Mutating a minibinder against a DUF488 domain-containing protein

Target sequence: MSEIRIKRVYDAPAGDDGYRVLVDRLWPRGISKERAVLDDWWKDIAPSPELRKWFGHEPERFAEFAEKYRAELSTGTAAPARMRDAAAHLGAGENVTLLYGAKDPKFNQAYVLRDWMGANMTKA

Starting binder: SNFFFPPNATVEDGKRKLRELLEDLAELIKEIAASGGPSEAQSEELAFLLDFIEISIRFLRQQ

Backbone model:
């Protein structure tokens, strides 16, 4: 069964990654296009620059960051097209792997985005 | 083949993705020109954009 996953962009590509999508607003440092092996780049779904700066990767702010980021996803204009792209690949039997640069495997925007996408795809 | 376009992608999907890539390219070029040269990250972004613009053009030509 196809699913939405998250993975650090620096980790080696795997054969079952499927549709590999970068979800950072800026290109991650220290990785080449050849190594990243991206299928797409959803710059516009990433947290706003203001929200990312406010968060500053402070773990104590993560709960509030996640709520603010979910609000950006729900009220902004980027998510519908990206949800449609993900649904099309999942429907074709491909996994969707959200790639991120942050070091923390849990306190990052890709973790929030995967959970948000999962909850919001079933509402359609 | 590339996963950028799933099998059921429409002409409108192709036009949208190409427009987004071209807008990103234009903004990147302005940033590089203002700074006097690309950073390593900007060079990788440029390579990404050029590849996917080509893929998008091929997709649209086949519709």
């Amino acid at each position: 069964m196809s699913e939405i996953r998250i993975k650090r962009v620096y980790d080696a590509p795997a054969g079952d990654d499927g549709y590999r999508v970068l979800v950072d607003r800026l290109w991650p440092r220290g990785i080449s296009k050849e190594r990243a092996v991206l299928d797409d780049w959803w710059k516009d779904i990433a947290p706003s620059p203001e929200l990312r700066k406010w968060f500053g990767h402070e773990p104590e702010r993560f709960a509030e960051f996640a709520e603010k980021y979910r609000a950006e996803l729900s009220t902004g204009t980027a998510a519908p097209a990206r949800m449609r792209d993900a649904a099309a690949h999942l429907g074709a039997g491909e996994n969707v792997t959200l790639l991120y640069g942050a070091k923390d495997p849990k306190f990052n925007q890709a973790y929030v985005l995967r959970d948000w996408m999962g909850a919001n795809m079933t509402k359609a | 083949s590339n996963f950028f376009f799933p099998p059921n992608a429409t002409v409108e999907d192709g036009k949208r993705k190409l427009r987004e890539l071209l807008e990103d390219l234009a903004e990147l070029i302005k940033e590089i020109a203002a700074s006097g040269g690309p950073s390593e990250a900007q060079s990788e972004e440029l390579a990404f954009l050029l590849d996917f613009i080509e893929i998008s053009i091929r997709f649209l030509r086949q519709q």

All structures and changes in binding described here are computed predictions, not measurements.

1. What happens when the binder's first helix takes lysine 17 to arginine and glutamate 20 to threonine? Prediction: Binding is computed to be far weaker, so the starting binder remains the current lead. Lys17 forms salt bridges with target Asp40 and Asp85, and Glu20 with target Arg82. The mutant cannot be placed reliably on the target, and either mutation could be responsible.

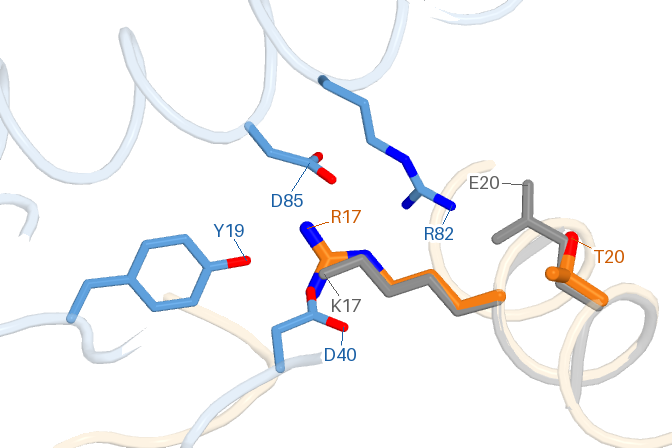
Lysine 17 to arginine and glutamate 20 to threonine, overlaid on the earlier pose, with old side chains gray, new ones orange and target Asp40, Arg82 and Asp85 blue. Each close-up shows one of several predicted models, with close polar atoms joined by dashes; the text counts only contacts that most of the models share.

2. What about phenylalanine 3 to histidine in the opening loop, with glutamate 44 to aspartate and glutamate 45 to glutamine in the second helix? Prediction: Modelled affinity is higher, and this mutant becomes the current lead. His3 keeps a backbone hydrogen bond to target His89 and adds hydrogen bonds to target Asp39 and the Gly18 backbone. Asp44 now rests against target Lys33, while Gln45 trades a salt bridge with target Lys43 for contact with target Trp27. Any of these may contribute.

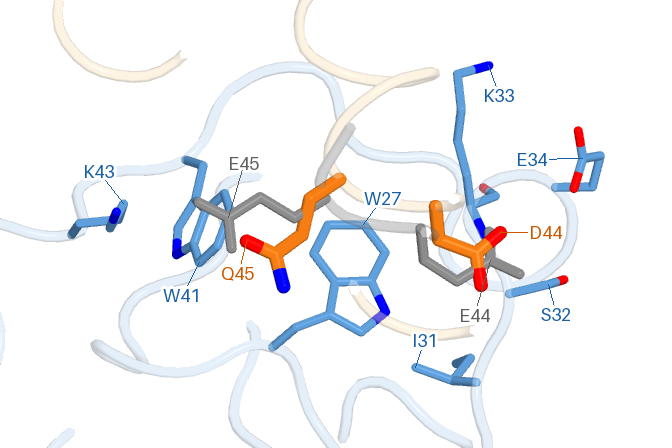
Glutamate 44 to aspartate and glutamate 45 to glutamine, near target Trp27, Lys33, Trp41 and Lys43.

3. How do alanine 41 to tyrosine, aspartate 44 to isoleucine and glutamine 45 to methionine fare in the second helix? Prediction: The combination is computed to be unfavorable. Tyr41 reaches target Leu26 and Trp41, but Ile44 loses the hydrogen bond to the target's Lys33 backbone, and Met45 leaves target Trp27. Added hydrophobic bulk apparently fails to compensate.

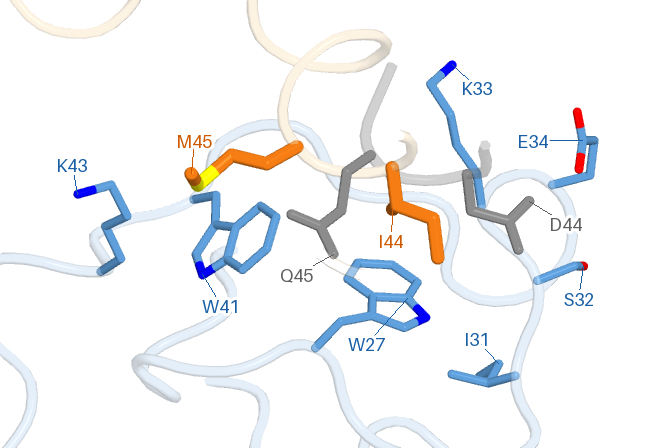
Aspartate 44 to isoleucine and glutamine 45 to methionine, near target Trp27, Lys33 and Trp41.

4. What does histidine 3 to tyrosine do? Prediction: Expected binding is much weaker. His3 hydrogen-bonds to target Gly18, Asp39 and His89, whereas the mutant has no dependable bound structure. Tyrosine may be too large for this site.

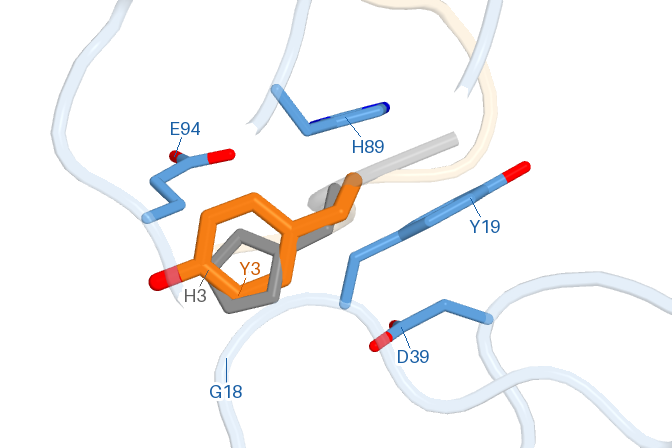
Histidine 3 to tyrosine, beside target Gly18, Asp39 and His89.

5. What follows from alanine 41 to serine? Prediction: There is a predicted gain, and Ser41 joins the current lead. Serine adds a hydroxyl, but both side chains only graze target Trp27, so the contacts do not explain the result.

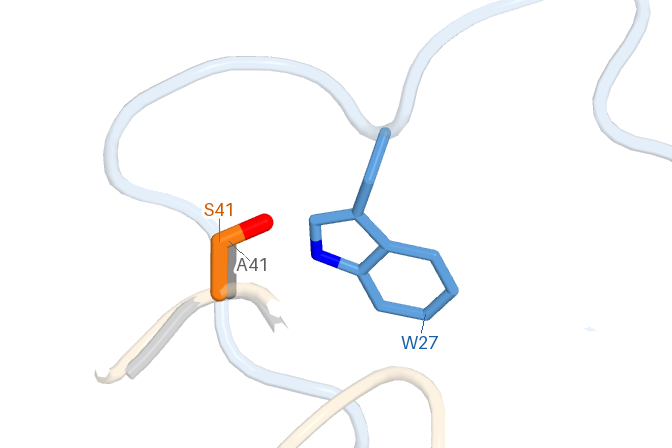
Alanine 41 to serine, beside target Trp27.

6. How does histidine 3 to threonine combine with glutamine 45 to tyrosine? Prediction: Computed affinity is far lower. Thr3 bonds to target Asp39 but gives up target Gly18, His89 and Glu94. Tyr45 exchanges target Trp27 for Lys43, and the binder's neighboring Asp44 loses its hydrogen bond to target Lys33. Both disturbances could matter.

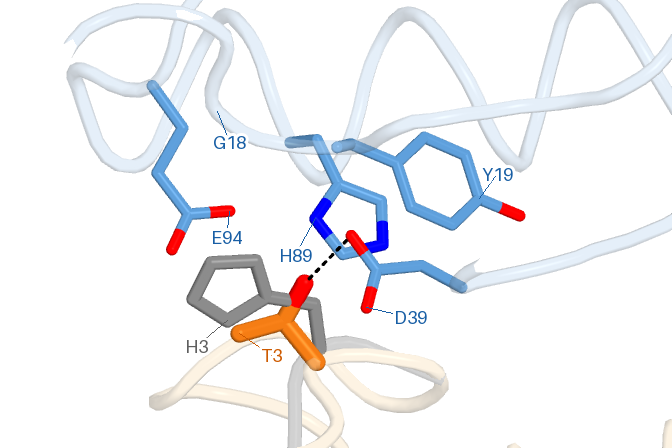
Histidine 3 to threonine, among target Gly18, Asp39, His89 and Glu94.

7. What comes of asparagine 8 to isoleucine, glutamate 20 to glycine and aspartate 44 to isoleucine? Prediction: A large loss is predicted, with no reliable placement of the binder. Loop residue Asn8 only brushes target Ala88, but Glu20 pairs with target Arg82 and Asp44 bonds to target Lys33. Glycine may also loosen the first helix, though the causes cannot be separated.

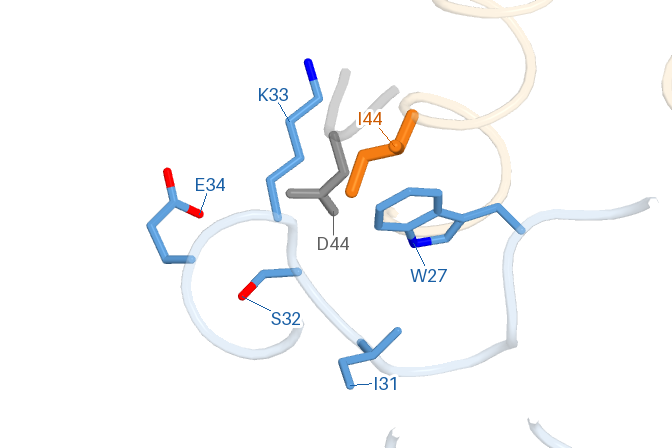
Aspartate 44 to isoleucine, near target Trp27, Ser32 and Lys33.

8. What about aspartate 24 to glutamine in the first helix and phenylalanine 52 to methionine in the second? Prediction: Modelled binding is about the same, and neither mutation is kept. Position 24 stays at the fringe near target Lys43. Met52 makes less contact with target Asp39 than Phe52 does, suggesting that the ring is dispensable.

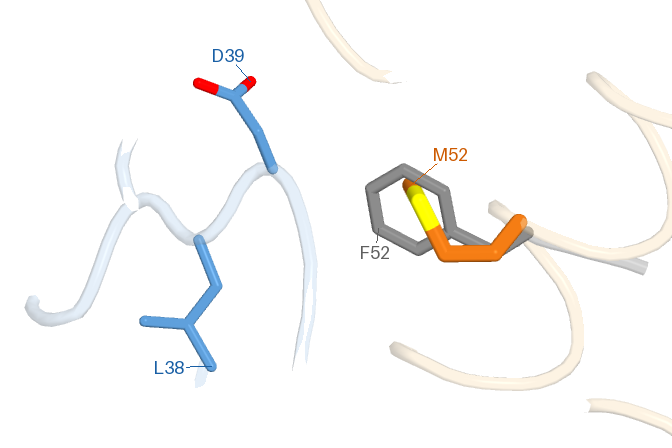
Phenylalanine 52 to methionine, beside target Leu38 and Asp39.

9. How does histidine 3 to aspartate fare alongside aspartate 24 to glutamine? Prediction: The pair is computed to be strongly unfavorable, and no trustworthy complex emerges. Gln24 is tolerated in mutant 8, so suspicion falls on Asp3, whose negative charge could repel target Asp39 and Glu94, both partners of His3.

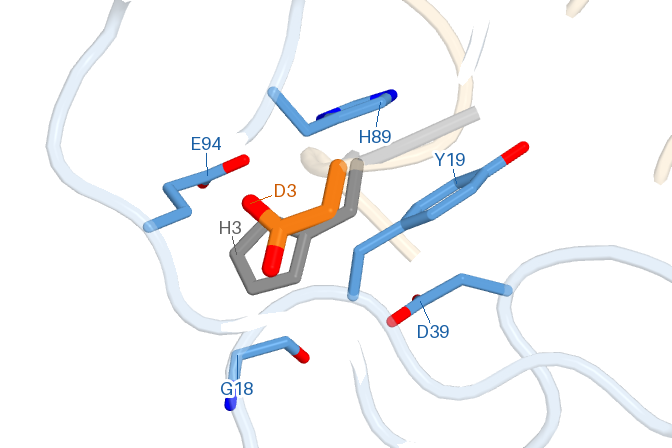
Histidine 3 to aspartate, near target Asp39, His89 and Glu94.

10. What is the effect of histidine 3 to phenylalanine, restoring the starting residue? Prediction: Expected affinity is lower. Phe3 lies against the same patch and retains the backbone bond to target His89, but lacks the hydrogen bonds to target Gly18 and Glu94. A polar ring seems to suit this acidic site better than a nonpolar ring.

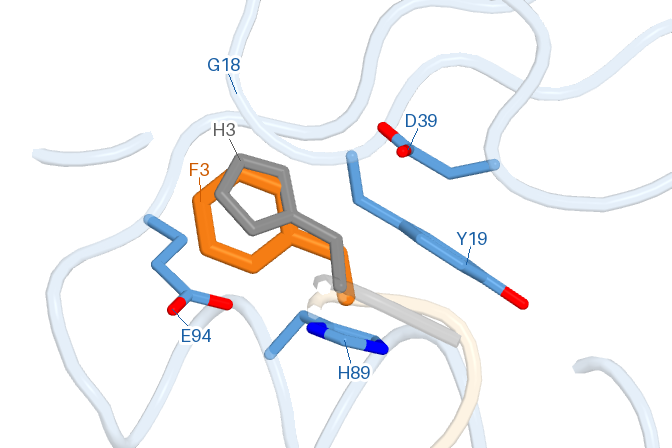
Histidine 3 to phenylalanine, among target Gly18, Tyr19, His89 and Glu94.

11. What if histidine 3 to phenylalanine comes with asparagine 8 to glutamate and phenylalanine 48 to isoleucine? Prediction: Binding is modelled as far weaker, with no convincing bound arrangement. In the current lead, Phe48 extends from the second helix to target Trp27, Lys33, Leu38, Asp40 and Trp41. Removing that broad ring may deepen the loss seen with Phe3 alone, although Glu8 could also contribute.

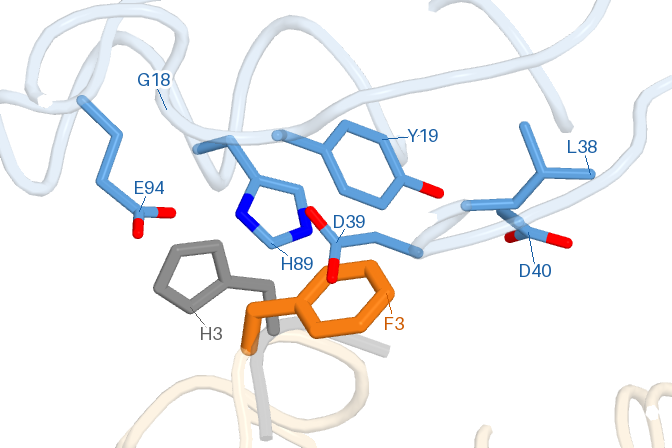
Histidine 3 to phenylalanine, overlaid on the earlier pose near target Gly18, Asp39 and His89.

12. What results from aspartate 44 to asparagine with phenylalanine 52 to valine? Prediction: Computed affinity is essentially unchanged, and the current lead stands. Asn44 preserves contact with target Trp27 and Ser32 and the bond to the target's Lys33 backbone, so shape and hydrogen bonding may matter more than charge. Val52 scarcely reaches target Asp39.

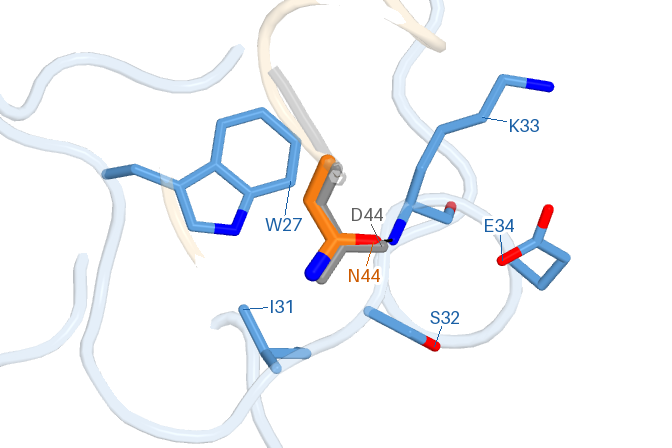
Aspartate 44 to asparagine, beside target Trp27, Ser32 and Lys33.

13. How do glutamate 20 to arginine and phenylalanine 52 to lysine fare? Prediction: Together they are computed to be favorable, and both enter the current lead. Position 20 gives up its salt bridge with target Arg82 to lie against target Asp44, while Lys52 hydrogen-bonds to the target's Leu38 backbone. Binder Asp51 loses its salt bridge with target Lys33. Added positive charge may suit the acidic surface nearby, but neither mutation is tested alone.

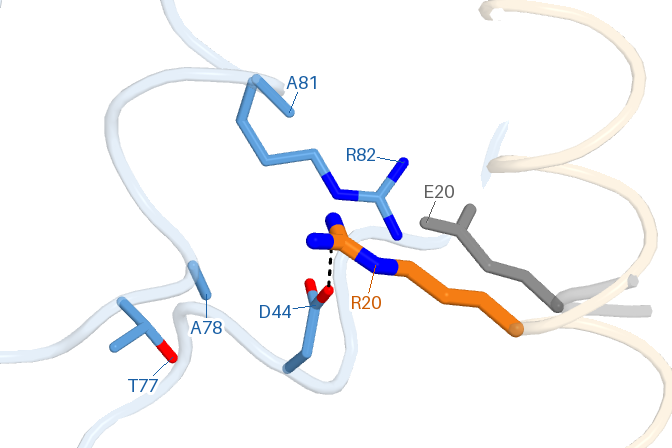
Glutamate 20 to arginine, near target Asp44 and Arg82.

14. What happens with phenylalanine 4 to leucine, phenylalanine 5 to lysine and aspartate 44 to glutamate? Prediction: The predicted loss is large. Phe4 rests on target Asp40 and Phe5 skims target His89, but neither replacement holds a lasting contact. His3 also loses its bonds to target Gly18 and His89, suggesting a loosened loop. Meanwhile, Glu44 sits near the like charge of target Glu34.

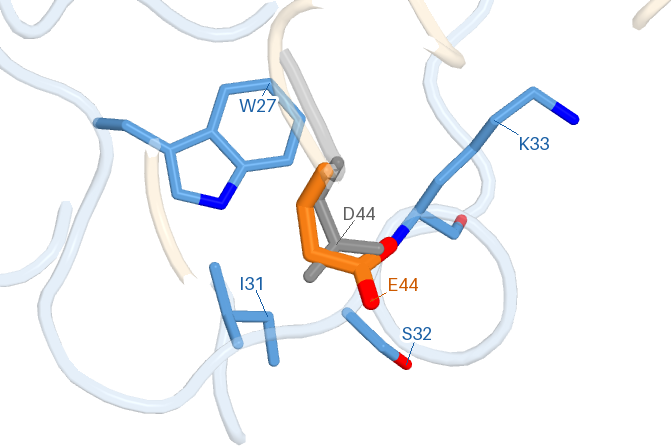
Aspartate 44 to glutamate, beside target Trp27, Ser32 and Lys33.

15. What does glutamine 45 to methionine do alone? Prediction: Modelled binding is weaker. Both side chains lie against target Trp27 and Trp41, so the contacts leave the preference for glutamine unexplained.

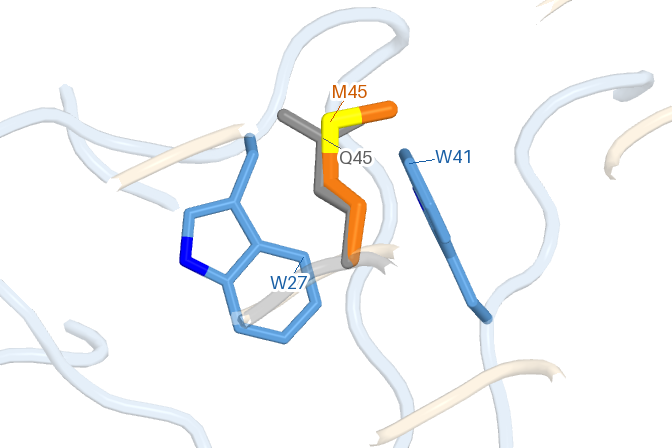
Glutamine 45 to methionine, beside target Trp27 and Trp41.

16. What about phenylalanine 4 to lysine? Prediction: Affinity is expected to be lower. Despite its complementary charge, Lys4 does not keep the contact with target Asp40, and His3 loses hydrogen bonds to target Asp39 and His89. The Phe4 ring probably helps hold the loop in position.

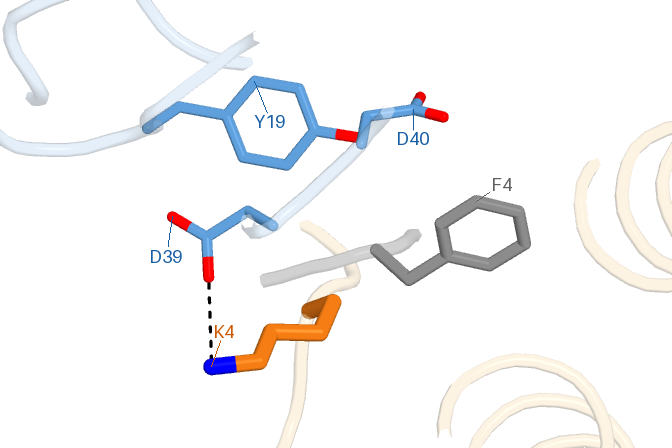
Phenylalanine 4 to lysine, near target Tyr19, Asp39 and Asp40.

17. How does histidine 3 to methionine combine with phenylalanine 5 to tyrosine? Prediction: Computed binding holds about level, and neither mutation is adopted. Met3 keeps the backbone bond to target His89 and fits against target Gly18, Tyr19, Asp39 and Glu94, while Tyr5 remains peripheral. Flexible packing may offset the loss of histidine's other hydrogen bonds.

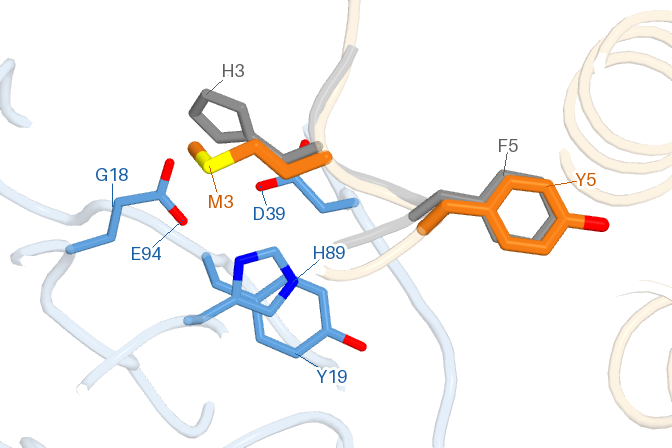
Histidine 3 to methionine and phenylalanine 5 to tyrosine, near target Tyr19, Asp39 and His89.

18. What comes of aspartate 44 to asparagine with glutamine 45 to methionine? Prediction: A loss is predicted, leaving the current lead in place. Asn44 bonds to the backbone of target Ile31 and Lys33, and Met45 stays on target Trp27 and Trp41, but His3 loses its bond to target Asp39. Mutants 12 and 15 point to methionine as the likelier cause.

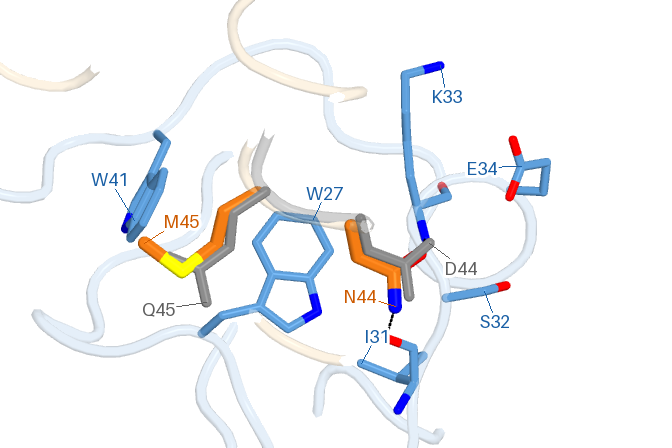
Aspartate 44 to asparagine and glutamine 45 to methionine, near target Trp27, Ile31, Lys33 and Trp41.

The best design overall is mutant 13, with a confidently modelled interface and far stronger predicted binding than the start. It carries His3, Arg20, Ser41, Asp44, Gln45 and Lys52.

Final binder: SNHFFPPNATVEDGKRKLRRLLEDLAELIKEIAASGGPSESQSDQLAFLLDKIEISIRFLRQQ

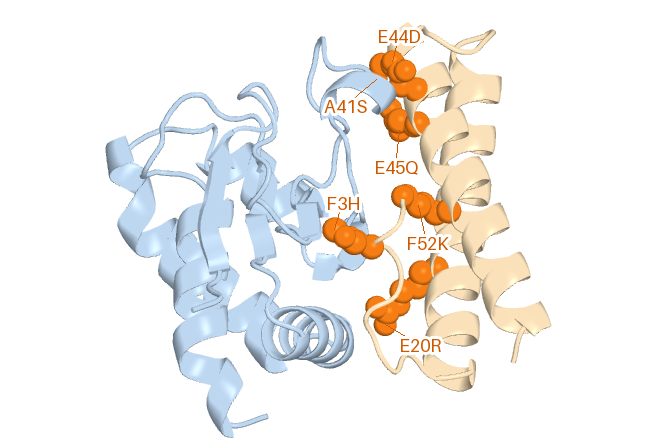
The final complex, with the target pale blue, the binder pale orange and side chains that differ from the start as orange spheres.

What does this target want from a binder? In the opening loop, the predictions favor histidine at position 3, hydrogen-bonding to target Gly18, Asp39, His89 and Glu94, supported by phenylalanine at 4. Methionine at 3 is tolerated, at least alongside Tyr5.

The first helix supplies complementary charges: Asp13 pairs with target Arg84, Arg16 with target Asp85, Lys17 with target Asp40 and Asp85, and Glu27 with target Lys43, though none is tested alone.

In the second helix, Phe48 covers the patch around target Trp27, Leu38 and Trp41. Nearby, the predictions favor serine at 41, a short polar side chain at 44 bonding to the target's Lys33 backbone, and glutamine at 45. Position 52 is permissive, with lysine favored together with Arg20.

The predictions argue against tyrosine or phenylalanine at 3, lysine at 4 and methionine at 45. Less certainly, because the evidence comes from combined mutations, they also discourage aspartate or threonine at 3, isoleucine at 44 or 48, and replacing Lys17.